The starting design is a nanobody that sits against the strands and neighbouring loops of its target, a DNA-binding domain-containing protein from the Bacteroidota/Chlorobiota group.

Target sequence: MLYYRLYNNPFTTDDPDDRLARPVDVTMNTRKDLIEDITAPGSILKPTETNAVIDNYWKRIILYLREGEGYTDEYIRTRFGISGIFTSEDDQFEPGRHEILIKLVPKSTVTEIAGDIPVRKLTGGGVTPEIDEVNDWASGTIDEVLTPGDVLEITGSNLKIYDNIEDEGVFFVPQSGDDKTEAPQIHTNEPTTLALRIPEELSPGTYRLEVRNTPRNGNQLRSTIFTPRLIVQ

Starting nanobody: EVQLVESGGGLVQPGGSLTLSCAASGFTVSTYMMAWYRQAPGKKRELVAYIFINGSPGYMKSVKGRFTISRDNAKNSVYLQMNSLRAEDTAVYYCAANNRETRRRYWGQGTLVTVSS

Predicted complex (target, then binder):
Amino acid sequence: MLYYRLYNNPFTTDDPDDRLARPVDVTMNTRKDLIEDITAPGSILKPTETNAVIDNYWKRIILYLREGEGYTDEYIRTRFGISGIFTSEDDQFEPGRHEILIKLVPKSTVTEIAGDIPVRKLTGGGVTPEIDEVNDWASGTIDEVLTPGDVLEITGSNLKIYDNIEDEGVFFVPQSGDDKTEAPQIHTNEPTTLALRIPEELSPGTYRLEVRNTPRNGNQLRSTIFTPRLIVQ
Amino acid sequence: EVQLVESGGGLVQPGGSLTLSCAASGFTVSTYMMAWYRQAPGKKRELVAYIFINGSPGYMKSVKGRFTISRDNAKNSVYLQMNSLRAEDTAVYYCAANNRETRRRYWGQGTLVTVSS
């Protein structure tokens, strides 16, 4: 789901009602997440070898670029640029006056999926909740494990749950399926800290943590999904 | 140096009551999340009851309404009042303290509770 907000168009003074859109709260998957997906149960690929291949893929591309050579496949291409002014035909590249620019450019195999991306408008301006850290007290891990029936501590900003509408809370979002599990009770409920009990019934698997709240005296739903994936074993 | 010393365990009949105590030293109980865990033979240790720094308590489903956790700052102690005890409550009960800044958990030695006729 791609979330977006509207804002006033600063370039159209003759239409006070037109708006521009900006993506917000984009969920970012990491290399760790990618490897877990590639090496999921049923795959013949192993995590260590998969990481080694991905790491060498990028290292080798950088080596090509370092030689002034490009790389291309069916998904991406590299592009060089040179910036700066050359004052005559006899002028030459000089570090400081000129700069080599390197760009990674998506091909149509990537860009053509844009029409299939589900979108959702977020209403209301202001600061969304942010999750900095998730501490599973049973395991002592940060941003890694969820232990059902034990305490989870969430730190961040703008986290406080005011319960102005039904959909506010802390949710455990499974990687597969669409059945979220809401935390039944929040024991610490502060702008920088939430503390709660992880549901005893949480099934083994991979989850993402979602915080949904509103402004103190509003009903504009705001949400964030914590980027690191959390494992129930 | 953090120390937790449990007391109050013993033998009690089904339907009876027992109060567990946890005396803390090396820290102030109101500055840590305090908890009671239990472990029956052959089972995993499980969180029974807890009390957050702000005084908010929580309980596992099977003990809610029967057990009450409380904190006495003057005695630097935490208590577990256990009422309507059942055979399934038989376990070694452990006091625990969690330091939010260091993320360390400290354990007591445990006290045995046996619910048997």

Numbering runs sequentially along each chain, with no antibody scheme. The binder's CDR2 loop gathers around target His187, while its CDR3 loop lies against target Trp137 and pairs arginines with the target's acidic Glu133, Asp150 and Glu153. CDR1 and the framework add further contacts. All structures and binding effects here are computed rather than measured, and may be mistaken.

## Design 1: Asn98Arg

What happens when Asn98Arg puts a long, positive side chain in the binder's CDR3?

Prediction: The mutation is predicted to boost binding, and this design becomes the current lead. Both residues rest against target Trp137, but arginine may add a cation–π attraction to the ring. Elsewhere, binder Pro57 gains a backbone hydrogen bond to target Gln185, and binder Arg103 shifts from target Ile142 to Asn135.

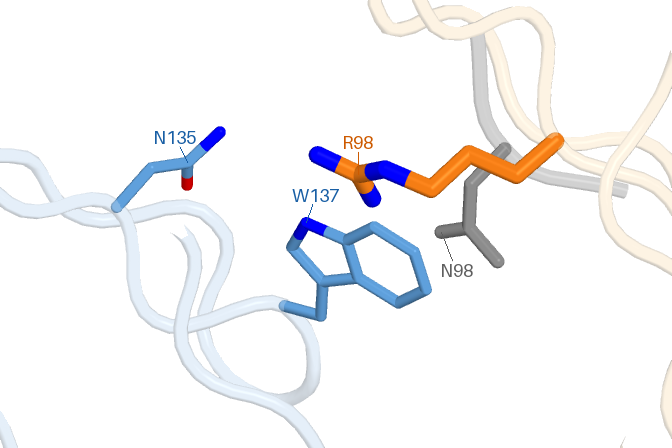
Asn98Arg, with the old side chain gray, the new one orange, and target Asn135 and Trp137 blue. These views use one predicted model apiece and draw its polar contacts as dashes; the text goes by what most predictions agree on, which may be fewer bonds.

## Design 2: Arg98Glu

What if Arg98Glu reverses that charge?

Prediction: Predicted affinity falls sharply, so Arg98 stays. Arginine lay against target Trp137, whereas the glutamate variant cannot be placed reliably. A negative charge plausibly suits neither the ring's electron-rich face nor the acidic surface around it.

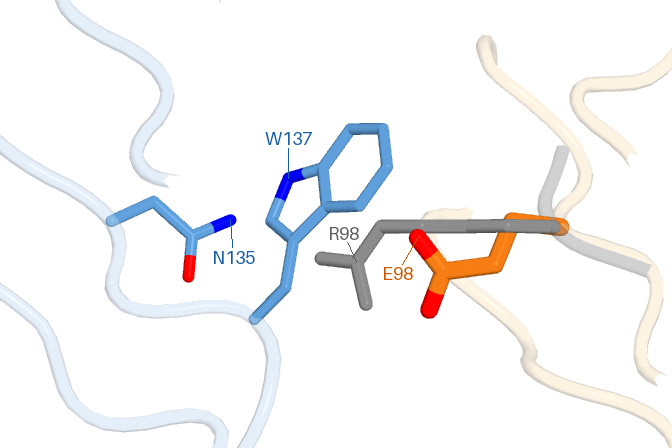
Arg98Glu laid onto the earlier pose, beside target Asn135 and Trp137.

## Design 3: Arg98Tyr

How does a neutral aromatic ring, Arg98Tyr, compare?

Prediction: Predicted affinity rises, and Tyr98 enters the current lead. The partner is still target Trp137, so the contacts alone do not explain the gain. Tyrosine's flat ring may fit the indole better than a flexible arginine does.

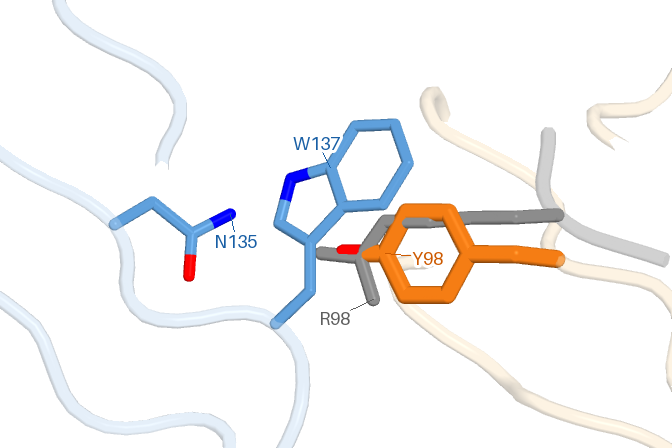
Arg98Tyr with target Asn135 and Trp137.

## Design 4: Ser56Thr

Over in CDR2, what does one extra methyl group, Ser56Thr, do?

Prediction: It is predicted to diminish binding greatly, and Ser56 is kept. Serine touches target His187 and hydrogen-bonds to it; with threonine, no dependable complex emerges. Since the hydroxyl survives, the branch probably crowds the site or turns that hydroxyl away.

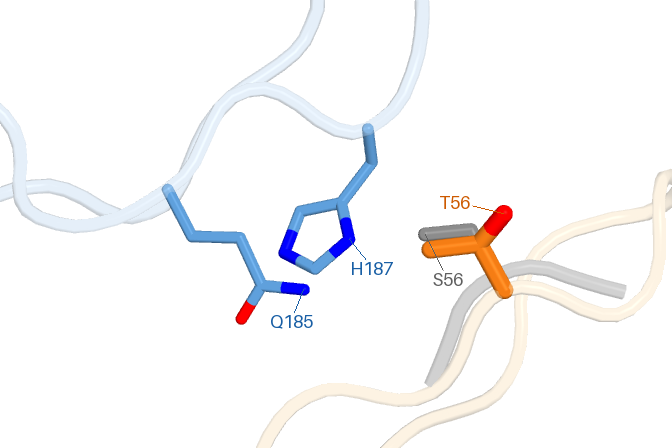
Ser56Thr superimposed on the earlier pose, with target Gln185 and His187.

## Design 5: Asn54Gln

Asn54Gln lengthens a CDR2 side chain by one carbon. What follows?

Prediction: A steep fall in predicted affinity leaves Asn54 in place. Asparagine hydrogen-bonds to the backbone of target His187, while the glutamine variant's position is uncertain. A backbone partner has little freedom to move, so the longer amide may overshoot it.

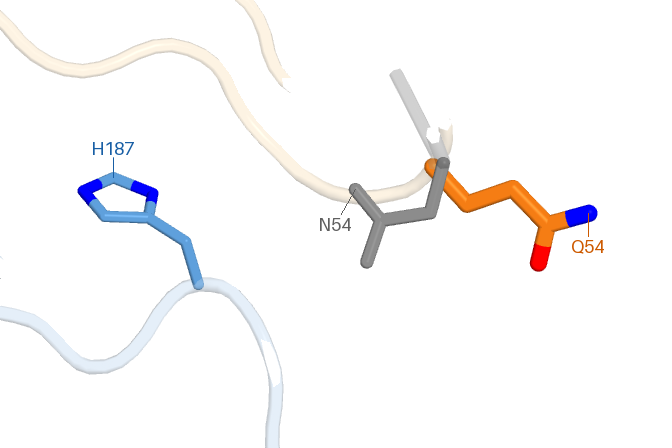
Asn54Gln laid onto the earlier pose, near target His187.

## Design 6: Arg100Leu

Suppose Arg100Leu trades a CDR3 charge for a hydrophobic side chain. How does the design fare?

Prediction: Modelled binding is much diminished, and the current lead keeps Arg100. This arginine lies against target Trp137 and forms a salt bridge with target Glu153. The leucine variant has no trustworthy placement, perhaps because leucine cannot replace the charge pair.

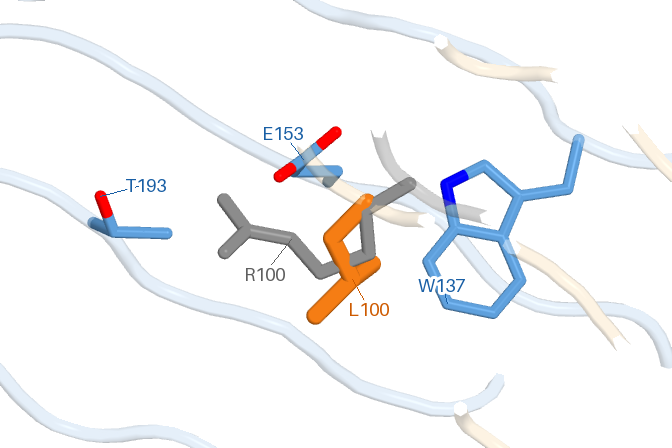
Arg100Leu with target Trp137, Glu153 and Thr193.

## Design 7: Phe52Tyr

What comes of adding a hydroxyl to a CDR2 ring with Phe52Tyr?

Prediction: Predicted affinity falls a long way, so Phe52 remains. Phenylalanine nestles among target Trp137, Val151, His187 and Ala195, but the tyrosine variant finds no convincing fit. That largely nonpolar patch may offer a hydroxyl neither room nor a partner.

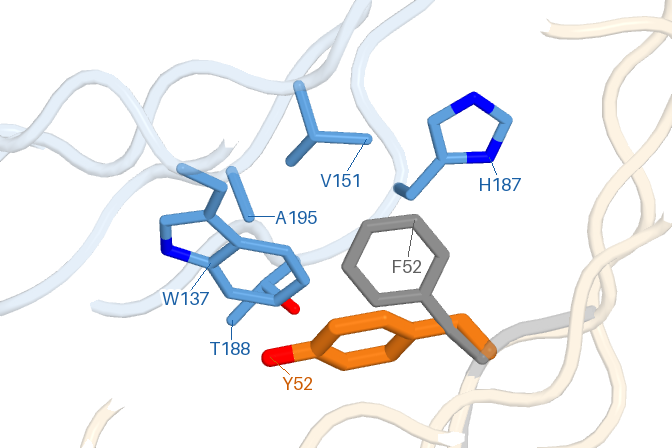
Phe52Tyr overlaid on the earlier pose, among target Trp137, Val151, His187, Thr188 and Ala195.

## Design 8: Tyr98Trp

Back in CDR3, what does a larger ring system, Tyr98Trp, bring?

Prediction: This mutation is predicted to diminish binding severely, and Tyr98 stays. Tyrosine rests on target Trp137, whereas the variant cannot be positioned with confidence. Being aromatic is evidently not enough, and the double ring may be too bulky.

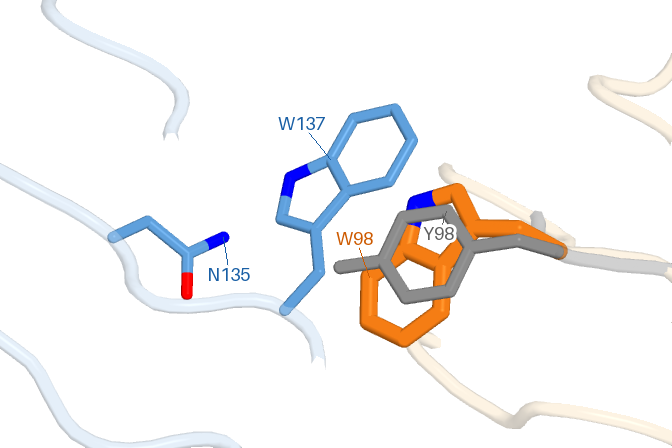
Tyr98Trp laid onto the earlier pose, beside target Asn135 and Trp137.

## Design 9: Pro57Ala

What if Pro57Ala removes a rigid ring from CDR2?

Prediction: Predicted affinity is essentially unchanged, and the current lead stands. Proline's backbone hydrogen bond to target Gln185 gives way to glancing contact with that residue and target His187. Meanwhile, binder Tyr98 gains a hydrogen bond to target Trp137, which may offset the loss.

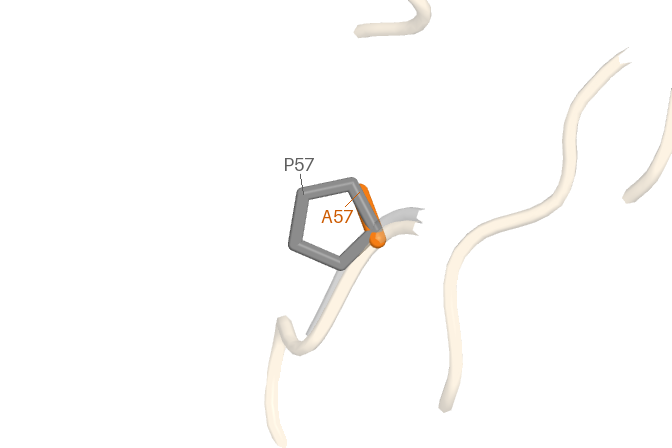
Pro57Ala, with no target residue close enough to be drawn.

## Design 10: Phe52Leu

How does the binder respond when Phe52Leu swaps a CDR2 ring for a smaller, branched side chain?

Prediction: Expected binding diminishes sharply, and Phe52 is retained. The ring spans target Trp137, Val151, His187 and Ala195, while leucine yields no reliable arrangement. Together with the tyrosine result, this suggests a need for a broad, flat and wholly nonpolar side chain.

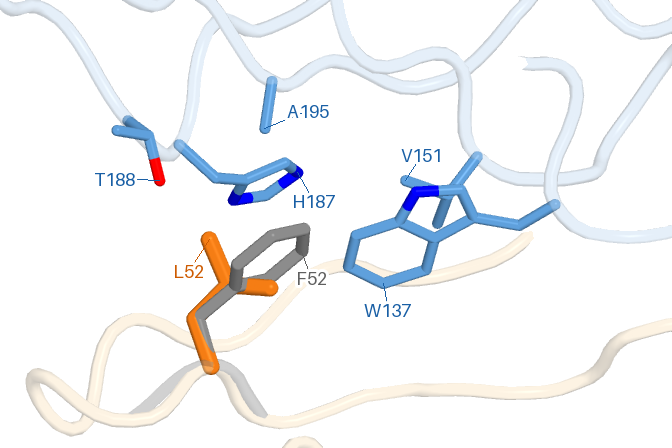
Phe52Leu laid onto the earlier pose, with target Trp137, Val151, His187, Thr188 and Ala195.

## Design 11: Pro57Ile

And what of a branched residue in place of the CDR2 proline, Pro57Ile?

Prediction: Isoleucine is predicted to boost binding, and it joins Tyr98 in the current lead. The backbone hydrogen bond to target Gln185 persists, and binder Tyr98 gains one to target Asn135. With no new side-chain contact at position 57, the benefit may be indirect: isoleucine favors an extended backbone more than alanine does, and could settle the loop.

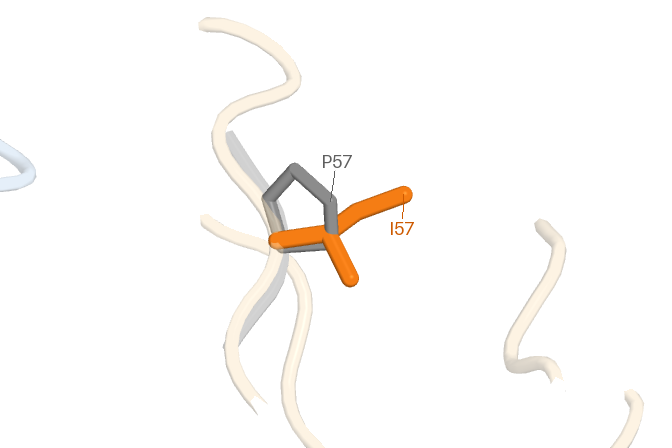
Pro57Ile, with no target residue near enough to show.

## Design 12: Phe52Leu

With Ile57 now in CDR2, what does Phe52Leu do?

Prediction: Again predicted affinity falls steeply, and Phe52 stays. Phenylalanine still meets target Trp137, Val151, His187 and Ala195, and the leucine variant still lacks a credible placement. The preference for the ring appears to hold in both backgrounds.

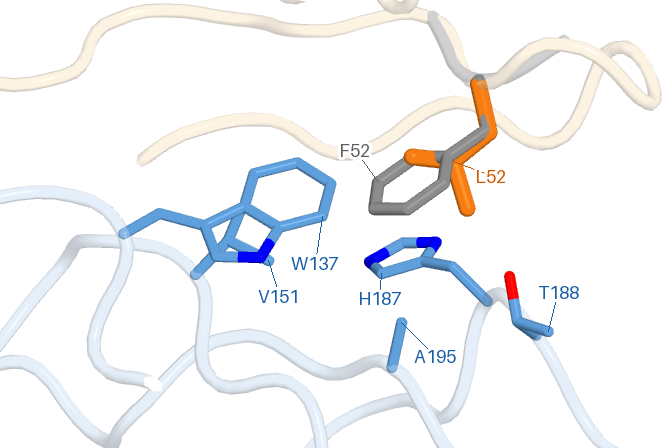
Phe52Leu superimposed on the earlier pose, amid target Trp137, Val151, His187, Thr188 and Ala195.

## Design 13: Tyr50Gln

Tyr50Gln replaces a CDR2 phenol with a flexible amide. What is the effect?

Prediction: A large fall in computed affinity keeps Tyr50 in the current lead. Tyrosine hydrogen-bonds to target His187 and presses against both it and target Arg197. The variant's binding mode is unresolved; glutamine can form hydrogen bonds, but probably cannot supply the ring's reach and surface.

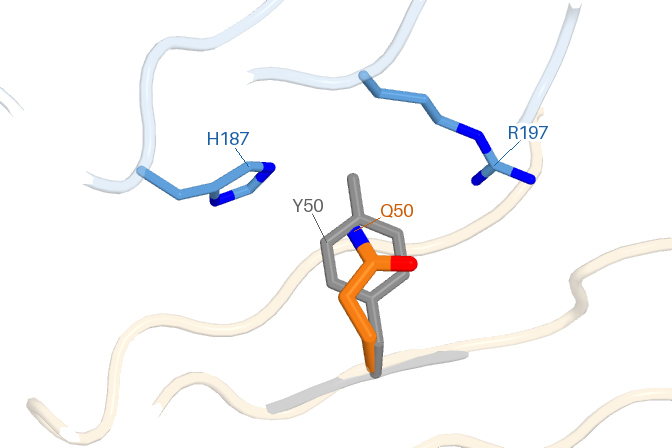
Tyr50Gln overlaid on the earlier pose, with target His187 and Arg197.

## Design 14: Tyr98Ile

Where does an aliphatic side chain in CDR3, Tyr98Ile, leave the design?

Prediction: Predicted affinity falls, so tyrosine is kept. Isoleucine still touches target Trp137 but lacks tyrosine's hydrogen bonds to that residue and target Asn135. Binder Arg105 also loses its salt bridge with target Asp150. Hydrophobic contact seems to be only part of what tyrosine provides.

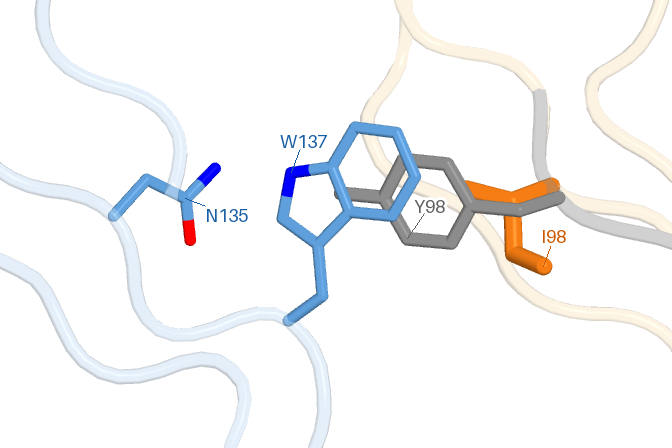
Tyr98Ile beside target Asn135 and Trp137.

## Design 15: Arg103Val

What happens when Arg103Val makes a CDR3 side chain short and neutral?

Prediction: Valine is predicted to diminish binding, and Arg103 remains. Arginine forms a salt bridge with target Glu133 and leans on target Asn135, which valine only grazes. Hydrogen bonds from binder Tyr98 to target Asn135 and from binder Arg100 to target Thr193 also disappear, suggesting that the disturbance spreads along the loop.

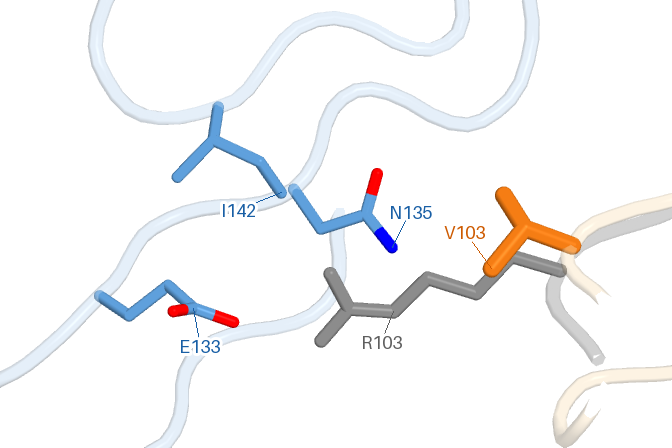
Arg103Val with target Glu133, Asn135 and Ile142.

## What the target asks of a binder

Design 11 ranks best overall. It differs from the start by Pro57Ile and Asn98Tyr, with much stronger predicted binding and a confidently modelled interface.

Its sequence: EVQLVESGGGLVQPGGSLTLSCAASGFTVSTYMMAWYRQAPGKKRELVAYIFINGSIGYMKSVKGRFTISRDNAKNSVYLQMNSLRAEDTAVYYCAAYNRETRRRYWGQGTLVTVSS

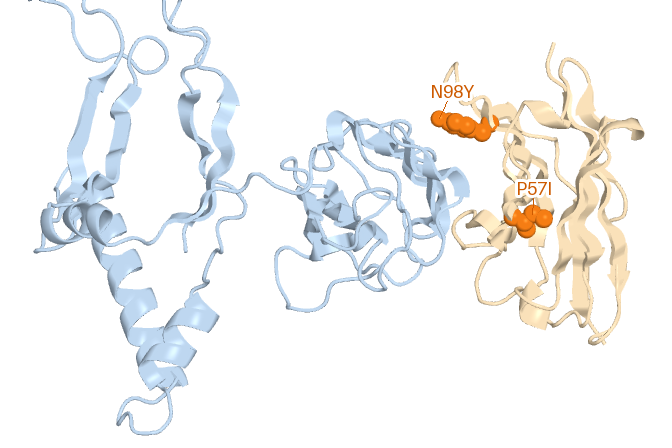
The whole final complex, with the target pale blue, the binder pale orange, and binder Ile57 and Tyr98 as orange spheres.

Around target His187, the predictions favor a precise CDR2 fit: tyrosine at binder position 50, an unsubstituted aromatic ring at 52, a short amide at 54 and a small, unbranched hydroxyl side chain at 56. At binder position 57, which makes contact through its backbone, they prefer isoleucine to proline or alanine.

In CDR3, they favor tyrosine at 98, which both lies against target Trp137 and forms hydrogen bonds, and arginines at 100 and 103 facing target Glu153 and Glu133. Binder Tyr37 and Arg105 engage target Asp150, and binder Lys61 pairs with target Glu201, though no mutation tests these positions.

The predictions argue against adding bulk at binder positions 52, 54 or 56, removing the rings at 50 or 52, replacing Tyr98 with an acidic, aliphatic or larger residue, and exchanging Arg100 or Arg103 for a hydrophobic one.